Stepwise changes to a minibinder against a Hamadaea acetyltransferase

The target is a GNAT family N-acetyltransferase from Hamadaea.

Target sequence: MIEIRRTTLDDWQTWKALRLNALRLAPTAYGETYANAAGADDHYWHRWWLERGDDAVRSIGYLDGVPAGQIACAEVPEFTEPLILAMWVEEDMRGTGIAGALVTDTLDWARAKGFPRIRLGVTEGNETARKLYLRHGFTSLGEFEPLHSHPDLRIEWMARDL

Starting binder sequence: MSLSEEELEKEAEKIVEILKKLGFEVEFKEAEPVYVLKNRNFAILLYFEGDKIVLYVFPRNYKGLI

Here is the predicted structure of the unmutated complex.
């Protein structure tokens, strides 16, 4: 059974474990590095909830009670759309519907907040992630920029009307 | 010599007041405890470690998140 939990600060250790796996196993998918995150103290992790409260969502997907993946969405100064980030599904949990459930819950959150549009960045060449977002109605904005963690790679910006 | 808990809290409140005058929005989270201060571009967690007041400052831009 797939369950999506919109987390609170009490979930921070489960969130950290999933995030560290993502950064270690798929380092080119993210702007943050494993080295930086793994060396950080608890306040670094707590800030995911302390700074933004209800202005963001940080969700964990569970399969039969086992943590399987994560997603977040938040407003940032550079964009008028809220930004999806931190998307990850554990390797042994792929193909179970967790990724789609995480995206759908996040779209529902953004829609309920009254946002007219939602944005994400996907690393060029990450066709699995790109196909997932296309299936959920995202389209390319035709806008690209260097990925901070790996400047030889680019982020493709994608968006969807809500 | 350590400052008392009460003295440390009074000093923290002075710092918070200055940051409010500089345009930071402030929330105090009792359960932590921590002050969360933010403007458009930056957030600050102000908290105590022993006899220290710690300010953890981080940007709110997308590069700090993705």
């Amino acid at each position: 059974m797939i369950e999506i939990r919109r987390t609170t600060l009490d979930d921070w250790q489960t969130w950290k474990a999933l995030r560290l796996n993502a950064l270690r196993l798929a380092p080119t998918a993210y702007g943050e590095t494993y080295a930086n995150a793994a060396g950080a103290d608890d306040h670094y992790w707590h800030r995911w909830w302390l700074e933004r409260g209800d202005d963001a969502v940080r969700s964990i997907g569970y399969l039969d009670g086992v943590p399987a993946g994560q997603i977040a969405c938040a407003e940032v100064p550079e964009f008028t759309e809220p930004l999806i980030l931190a998307m990850w599904v554990e390797e042994d949990m792929r193909g179970t519907g967790i990724a789609g459930a995480l995206v759908t819950d996040t779209l529902d959150w953004a829609r309920a907040k009254g946002f007219p549009r939602i944005r994400l960045g996907v690393t060029e060449g990450n066709e699995t992630a790109r196909k997932l977002y296309l299936r959920h109605g995202f389209t390319s904005l035709g806008e690209f920029e260097p990925l901070h963690s790996h400047p030889d790679l680019r982020i493709e910006w994608m968006a969807r009307d809500l | 010599m350590s400052l008392s808990e009460e003295e440390l809290e009074k000093e923290a409140e002075k710092i918070v007041e200055i940051l409010k005058k500089l345009g930071f929005e402030v929330e105090f989270k009792e359960a932590e405890p921590v002050y969360v201060l933010k403007n458009r571009n930056f957030a600050i967690l102000l908290y105590f470690e022993g006899d220290k007041i710690v300010l953890y400052v981080f940007p709110r831009n997308y590069k700090g998140l993705i």

All structures and binding effects described here are predicted by computation, not measured in the laboratory.

1. The binder changes E32→G and F58→L are predicted to weaken binding greatly. Binder E32 originally rests against target L50, and strand residue F58 against target R47 and E51. The variant has no reliable placement on the target. Both side chains shrink, so lost contact area is a plausible cause.

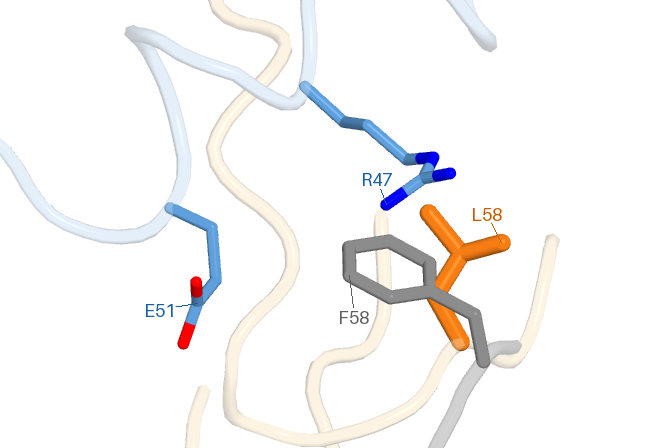
F58→L overlaid on the earlier pose near target R47 and E51, with the old side chain gray, the new one orange and target residues blue. Here and below, any dashes link polar atoms that lie close in one sampled model; the description keeps to bonds found in a majority of the models.

2. If E32→Y and Y62→K are tested, the variant should come out far behind the best design so far. The binder's Y62 loop residue lies among target V76, E78, F79, L83, E145 and W157, hydrogen-bonding to E78 and E145. No dependable complex emerges, so the harm cannot be assigned to either change.

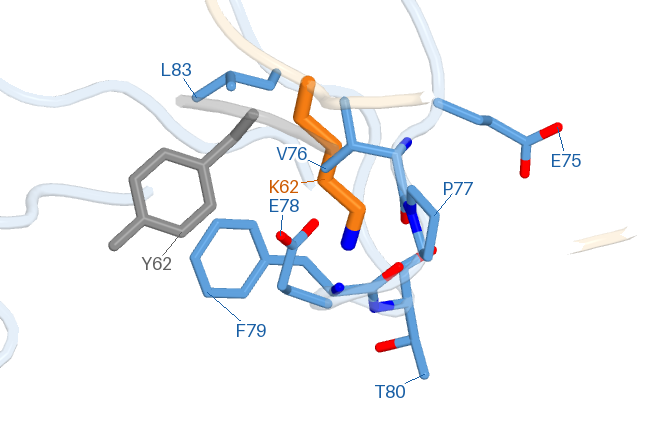
Y62→K overlaid on the earlier pose near target V76, E78, F79 and L83.

3. N41→G with R60→Q lowers predicted affinity. Binder loop position 41 loses only a glancing contact with target P77. Q60 hydrogen-bonds to target E51 and R52 but lacks the salt bridge that R60 makes with E51. Losing that charge pair may be the greater cost.

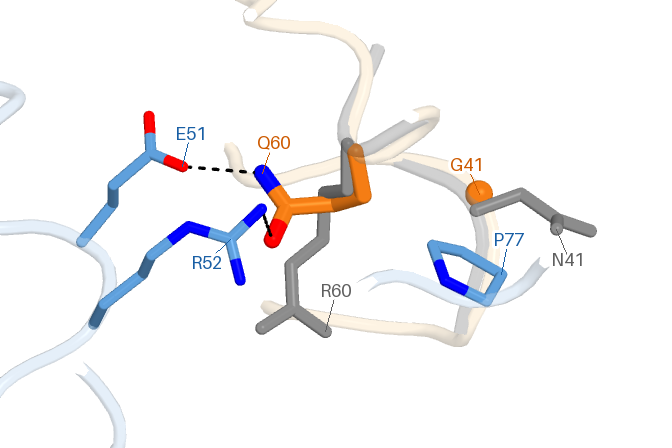
R60→Q and N41→G near target E51, R52 and P77.

4. With E32→G and Y56→Q, the modelled complex seems much more loosely bound. Binder strand residue Y56 originally covers target H43, Y44 and R47, but the variant cannot be placed with confidence. Glycine 32, shared with step 1, is a suspect, although it is never tried alone.

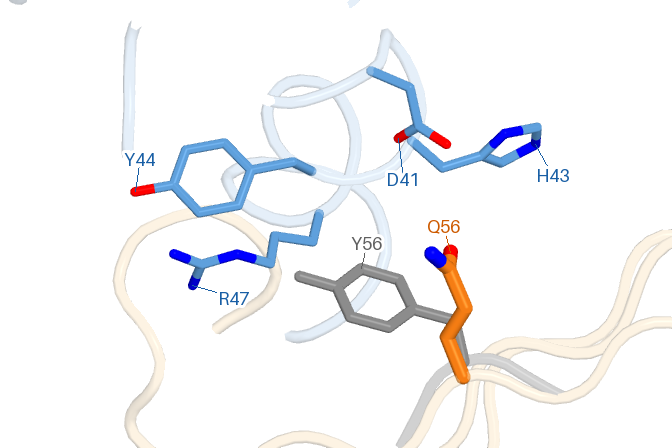
Y56→Q overlaid on the earlier pose near target D41, H43, Y44 and R47.

5. E32→Q and L65→F are expected to weaken binding. Binder Q32 preserves the contact with target L50. In the binder's tail, L65 touches target L85 and makes a backbone hydrogen bond to target R19, whereas F65 lies against target R47 instead. Binder R60 also loses its backbone bond to target R52, suggesting that the larger ring may disturb the loop.

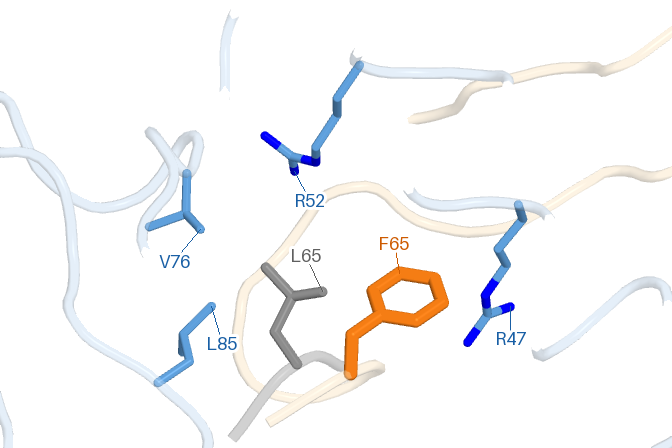
L65→F near target R47, R52, V76 and L85.

6. A variant carrying V36→I and R60→Q should fall far behind the best design so far. Binder strand residue V36 originally meets target L50, and glutamine again removes the charge that pairs with target E51. The binding arrangement is uncertain. The drop exceeds that in step 3, so the bulkier isoleucine may add a penalty.

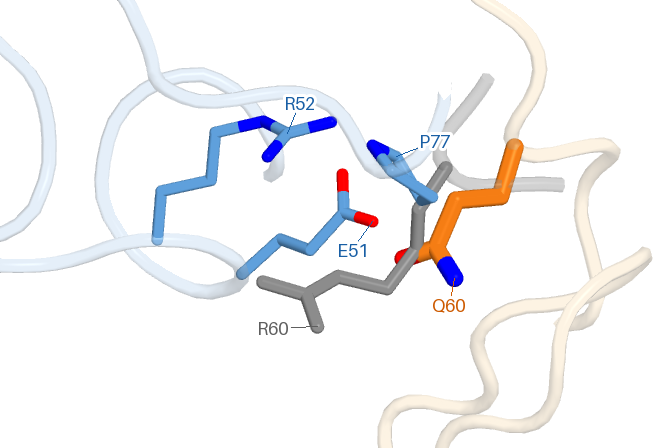
R60→Q near target E51, R52 and P77.

7. E32→Q with N61→T improves predicted affinity. Binder Q32 stays against target L50. N61 only grazes the target's V76–E78 loop, while T61 settles against E78, and neighbouring binder R60 gains a salt bridge to target D55. A better-seated binder loop is a plausible explanation, though neither change is isolated. Both are carried forward.

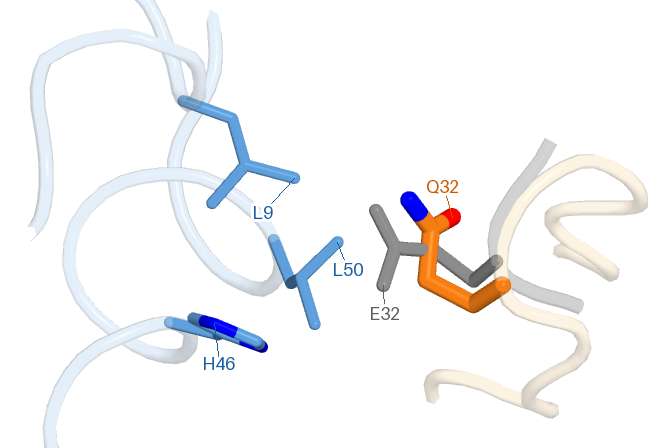
E32→Q near target L9, H46 and L50.

8. With R40→M and A43→I, the computed complex seems more loosely bound. Binder R40 touches target P77 and hydrogen-bonds to its backbone, whereas M40 hardly reaches it. Binder I43 still meets target E51, but binder F58 loses its contact with E51 and R60 its salt bridge there. The larger strand residue may crowd this glutamate.

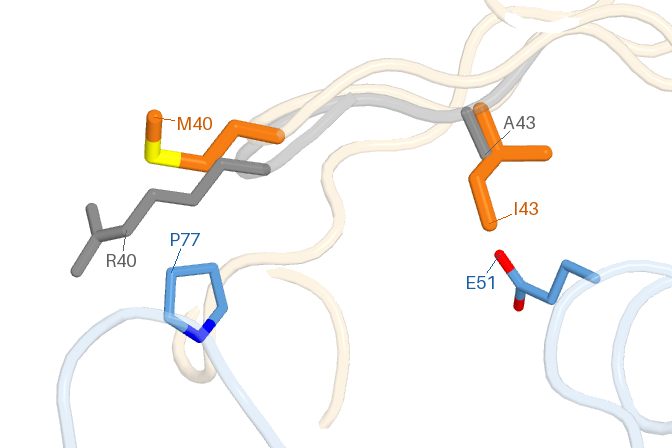
R40→M and A43→I near target E51 and P77.

9. K38→I and Y47→L are predicted to weaken binding sharply. Binder I38 cannot make the lysine's hydrogen bond to the backbone of target E51, while binder L47 retains the contact with target H43. Binder K29, Q32 and L45 all leave target L50. New contacts, from binder P33 to L50 and binder Y56 to target D41, apparently do not compensate.

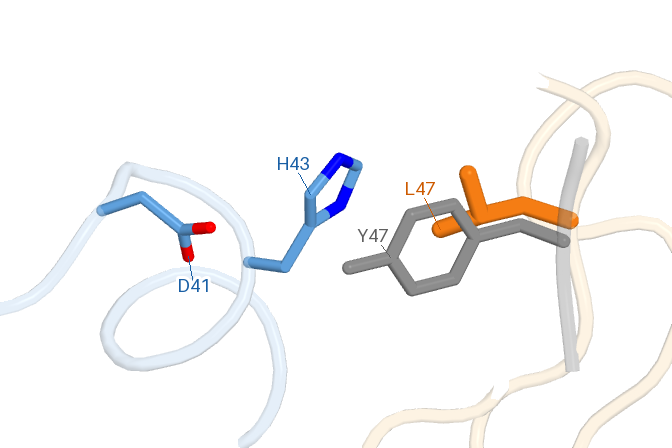
Y47→L near target D41 and H43.

10. If R60→D and Y62→K are tested, the result should be far behind the best design so far. No trustworthy arrangement is found. Binder R60 bridges target E51 and D55, so an aspartate there would probably be repelled. The contribution of replacing the binder's well-connected Y62 cannot be separated from this.

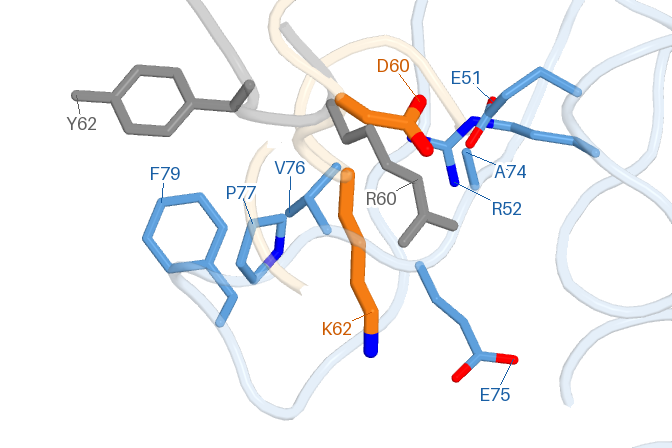
Y62→K and R60→D overlaid on the earlier pose near target E51, R52, V76 and F79.

11. Y56→L with R60→E reduces predicted affinity. Binder L56 keeps only target H43 of the tyrosine's three partners. Binder E60 forms a salt bridge with target R52, but gives up those with E51 and D55 and sits close to the like charge of E51. This mostly acidic patch appears to prefer a positive partner.

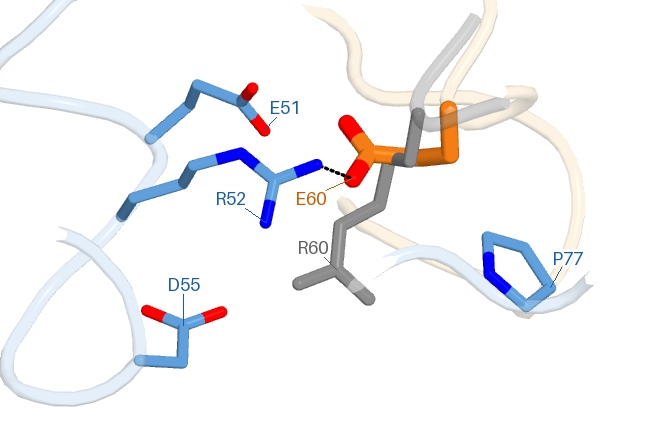
R60→E near target E51, R52, D55 and P77.

12. With Y56→F and T61→E, the modelled complex seems less tightly bound. Binder F56 touches only target H43, and E61 leaves target E78, perhaps through charge repulsion, to brush target R47. The binder shifts: its K29 and V36 leave target L50, and its K38 trades the backbone bond to target E51 for a salt bridge.

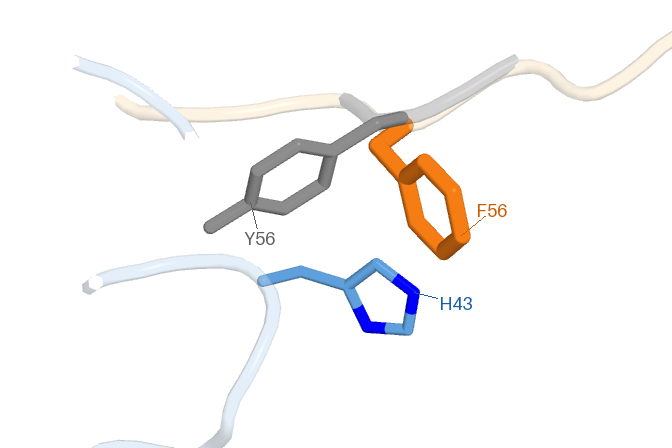
Y56→F near target H43, with the old binder overlaid on the new pose.

13. Y62→K and I66→M are expected to strengthen binding. Binder K62 keeps the backbone bond to target E78, still contacts E78, F79 and W157, and replaces the hydrogen bond to E145 with a salt bridge. Terminal M66 retains the binder's backbone bonds to target G31 and E32 and adds nonpolar contacts with target L83, L85 and W157. Binder K63 also reaches target H148. Given steps 2 and 10, lysine 62 seems to depend on its context, and methionine may cover surface that the tyrosine vacates. Both changes are carried forward.

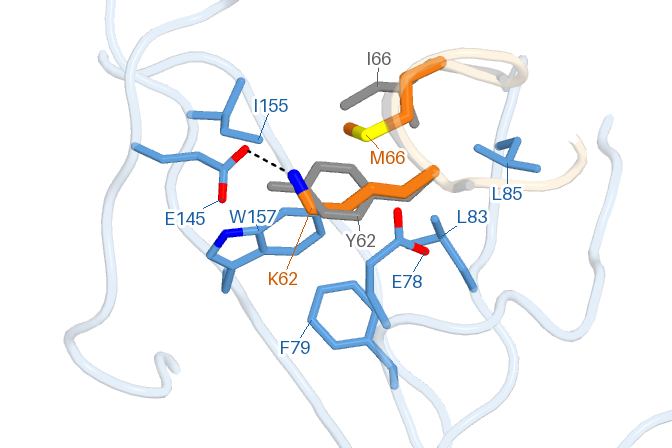
Y62→K and I66→M near target E78, F79, L83, L85, E145 and W157.

14. A variant with R60→N and M66→Y should come out far behind the best design so far. Its position on the target is unresolved. Asparagine cannot form salt bridges with target E51 and D55, and a rigid tyrosine may fit poorly where the flexible methionine meets target L83, L85 and W157. Either could be responsible.

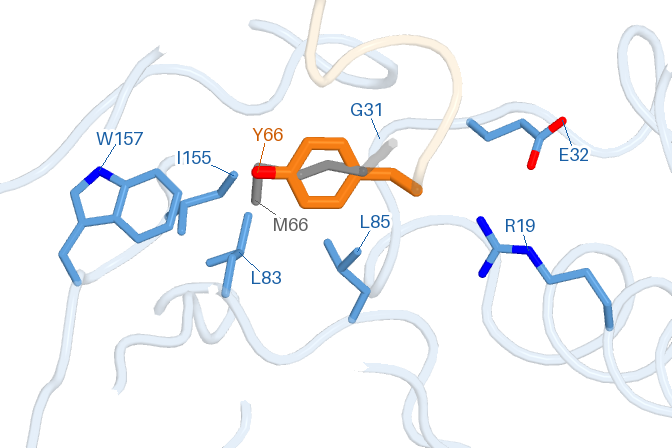
M66→Y near target G31, E32, L83, L85 and W157.

15. R40→I with Y56→Q raises predicted affinity. Binder I40 gives up the hydrogen bond to target P77 but keeps a nonpolar contact suited to the proline ring. Binder Q56 exchanges the tyrosine's contacts with target H43, Y44 and R47 for a hydrogen bond to target D41, while binder F58 gains Y44 and leaves target E51. These exchanges do not clearly explain the gain, but they show that glutamine 56 can be accommodated despite step 4. Both changes are carried forward.

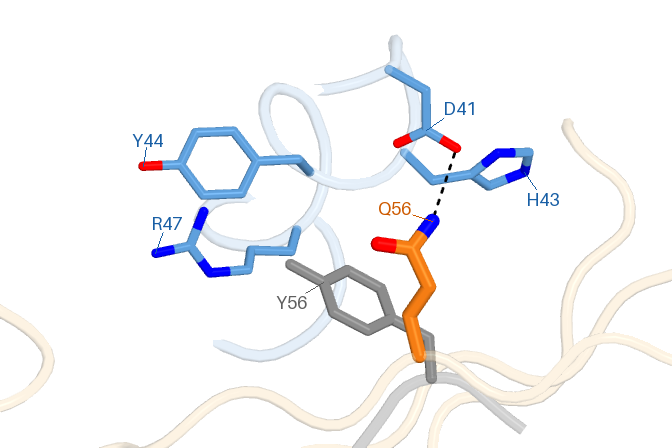
Y56→Q near target D41, H43, Y44 and R47.

16. With K63→R and L65→F, the computed complex seems about as tightly bound as the best design so far. Binder R63 only skims target H148, which the lysine contacts. Binder F65 keeps target L85 and adds R47, W48 and R52, but binder M66 loses target L83 and L85. The gains and losses may cancel, and neither change is kept.

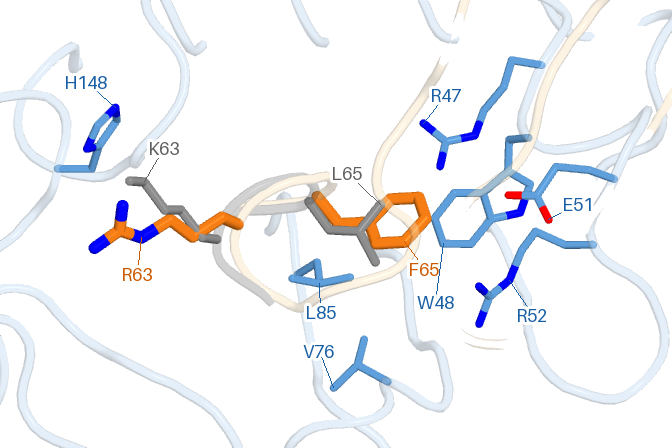
L65→F and K63→R near target R47, W48, R52, L85 and H148.

The best design overall is that of step 15, which combines E32→Q, R40→I, Y56→Q, N61→T, Y62→K and I66→M. It is predicted to bind far better than the starting design, with a confidently modelled interface.

Final binder sequence: MSLSEEELEKEAEKIVEILKKLGFEVEFKEAQPVYVLKNINFAILLYFEGDKIVLQVFPRTKKGLM

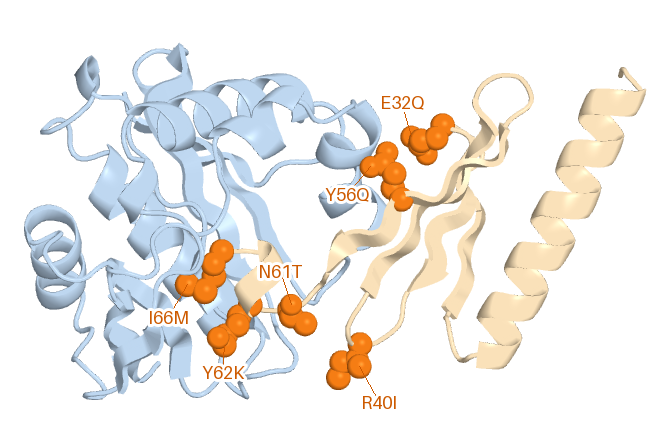
The final complex, with the target pale blue, the binder pale orange and side chains that differ from the start as orange spheres.

The predictions favor a binder whose sheet covers the target helix running from H43 to E51. Binder K29, Q32, V36 and L45 surround target L50, while Y47 meets target H43 and the aromatic F58 meets target Y44 and R47. Around target E51, they favor a small residue at binder position 43, a hydrogen-bonding lysine at 38, and above all arginine at 60, which pairs with target D55 as well. Glutamine at 56 offers a polar partner for target D41.

On the binder's loops and tail, the predictions favor compact, uncharged I40 and T61 against the target's P77–E78 loop, and lysines at 62 and 63 for target E145 and H148. Leucine 65 contacts target L85, and a flexible, nonpolar M66 lies against target L83, L85, I155 and W157, with its backbone bonded to target G31 and E32.

The predictions argue against neutral or acidic replacements for binder R60, glycine at 32, glutamate at 61, aromatic rings at 65 or 66, and changes that pull the sheet off target L50. Because every step pairs two changes, these preferences are inferences about combinations rather than established effects of single residues.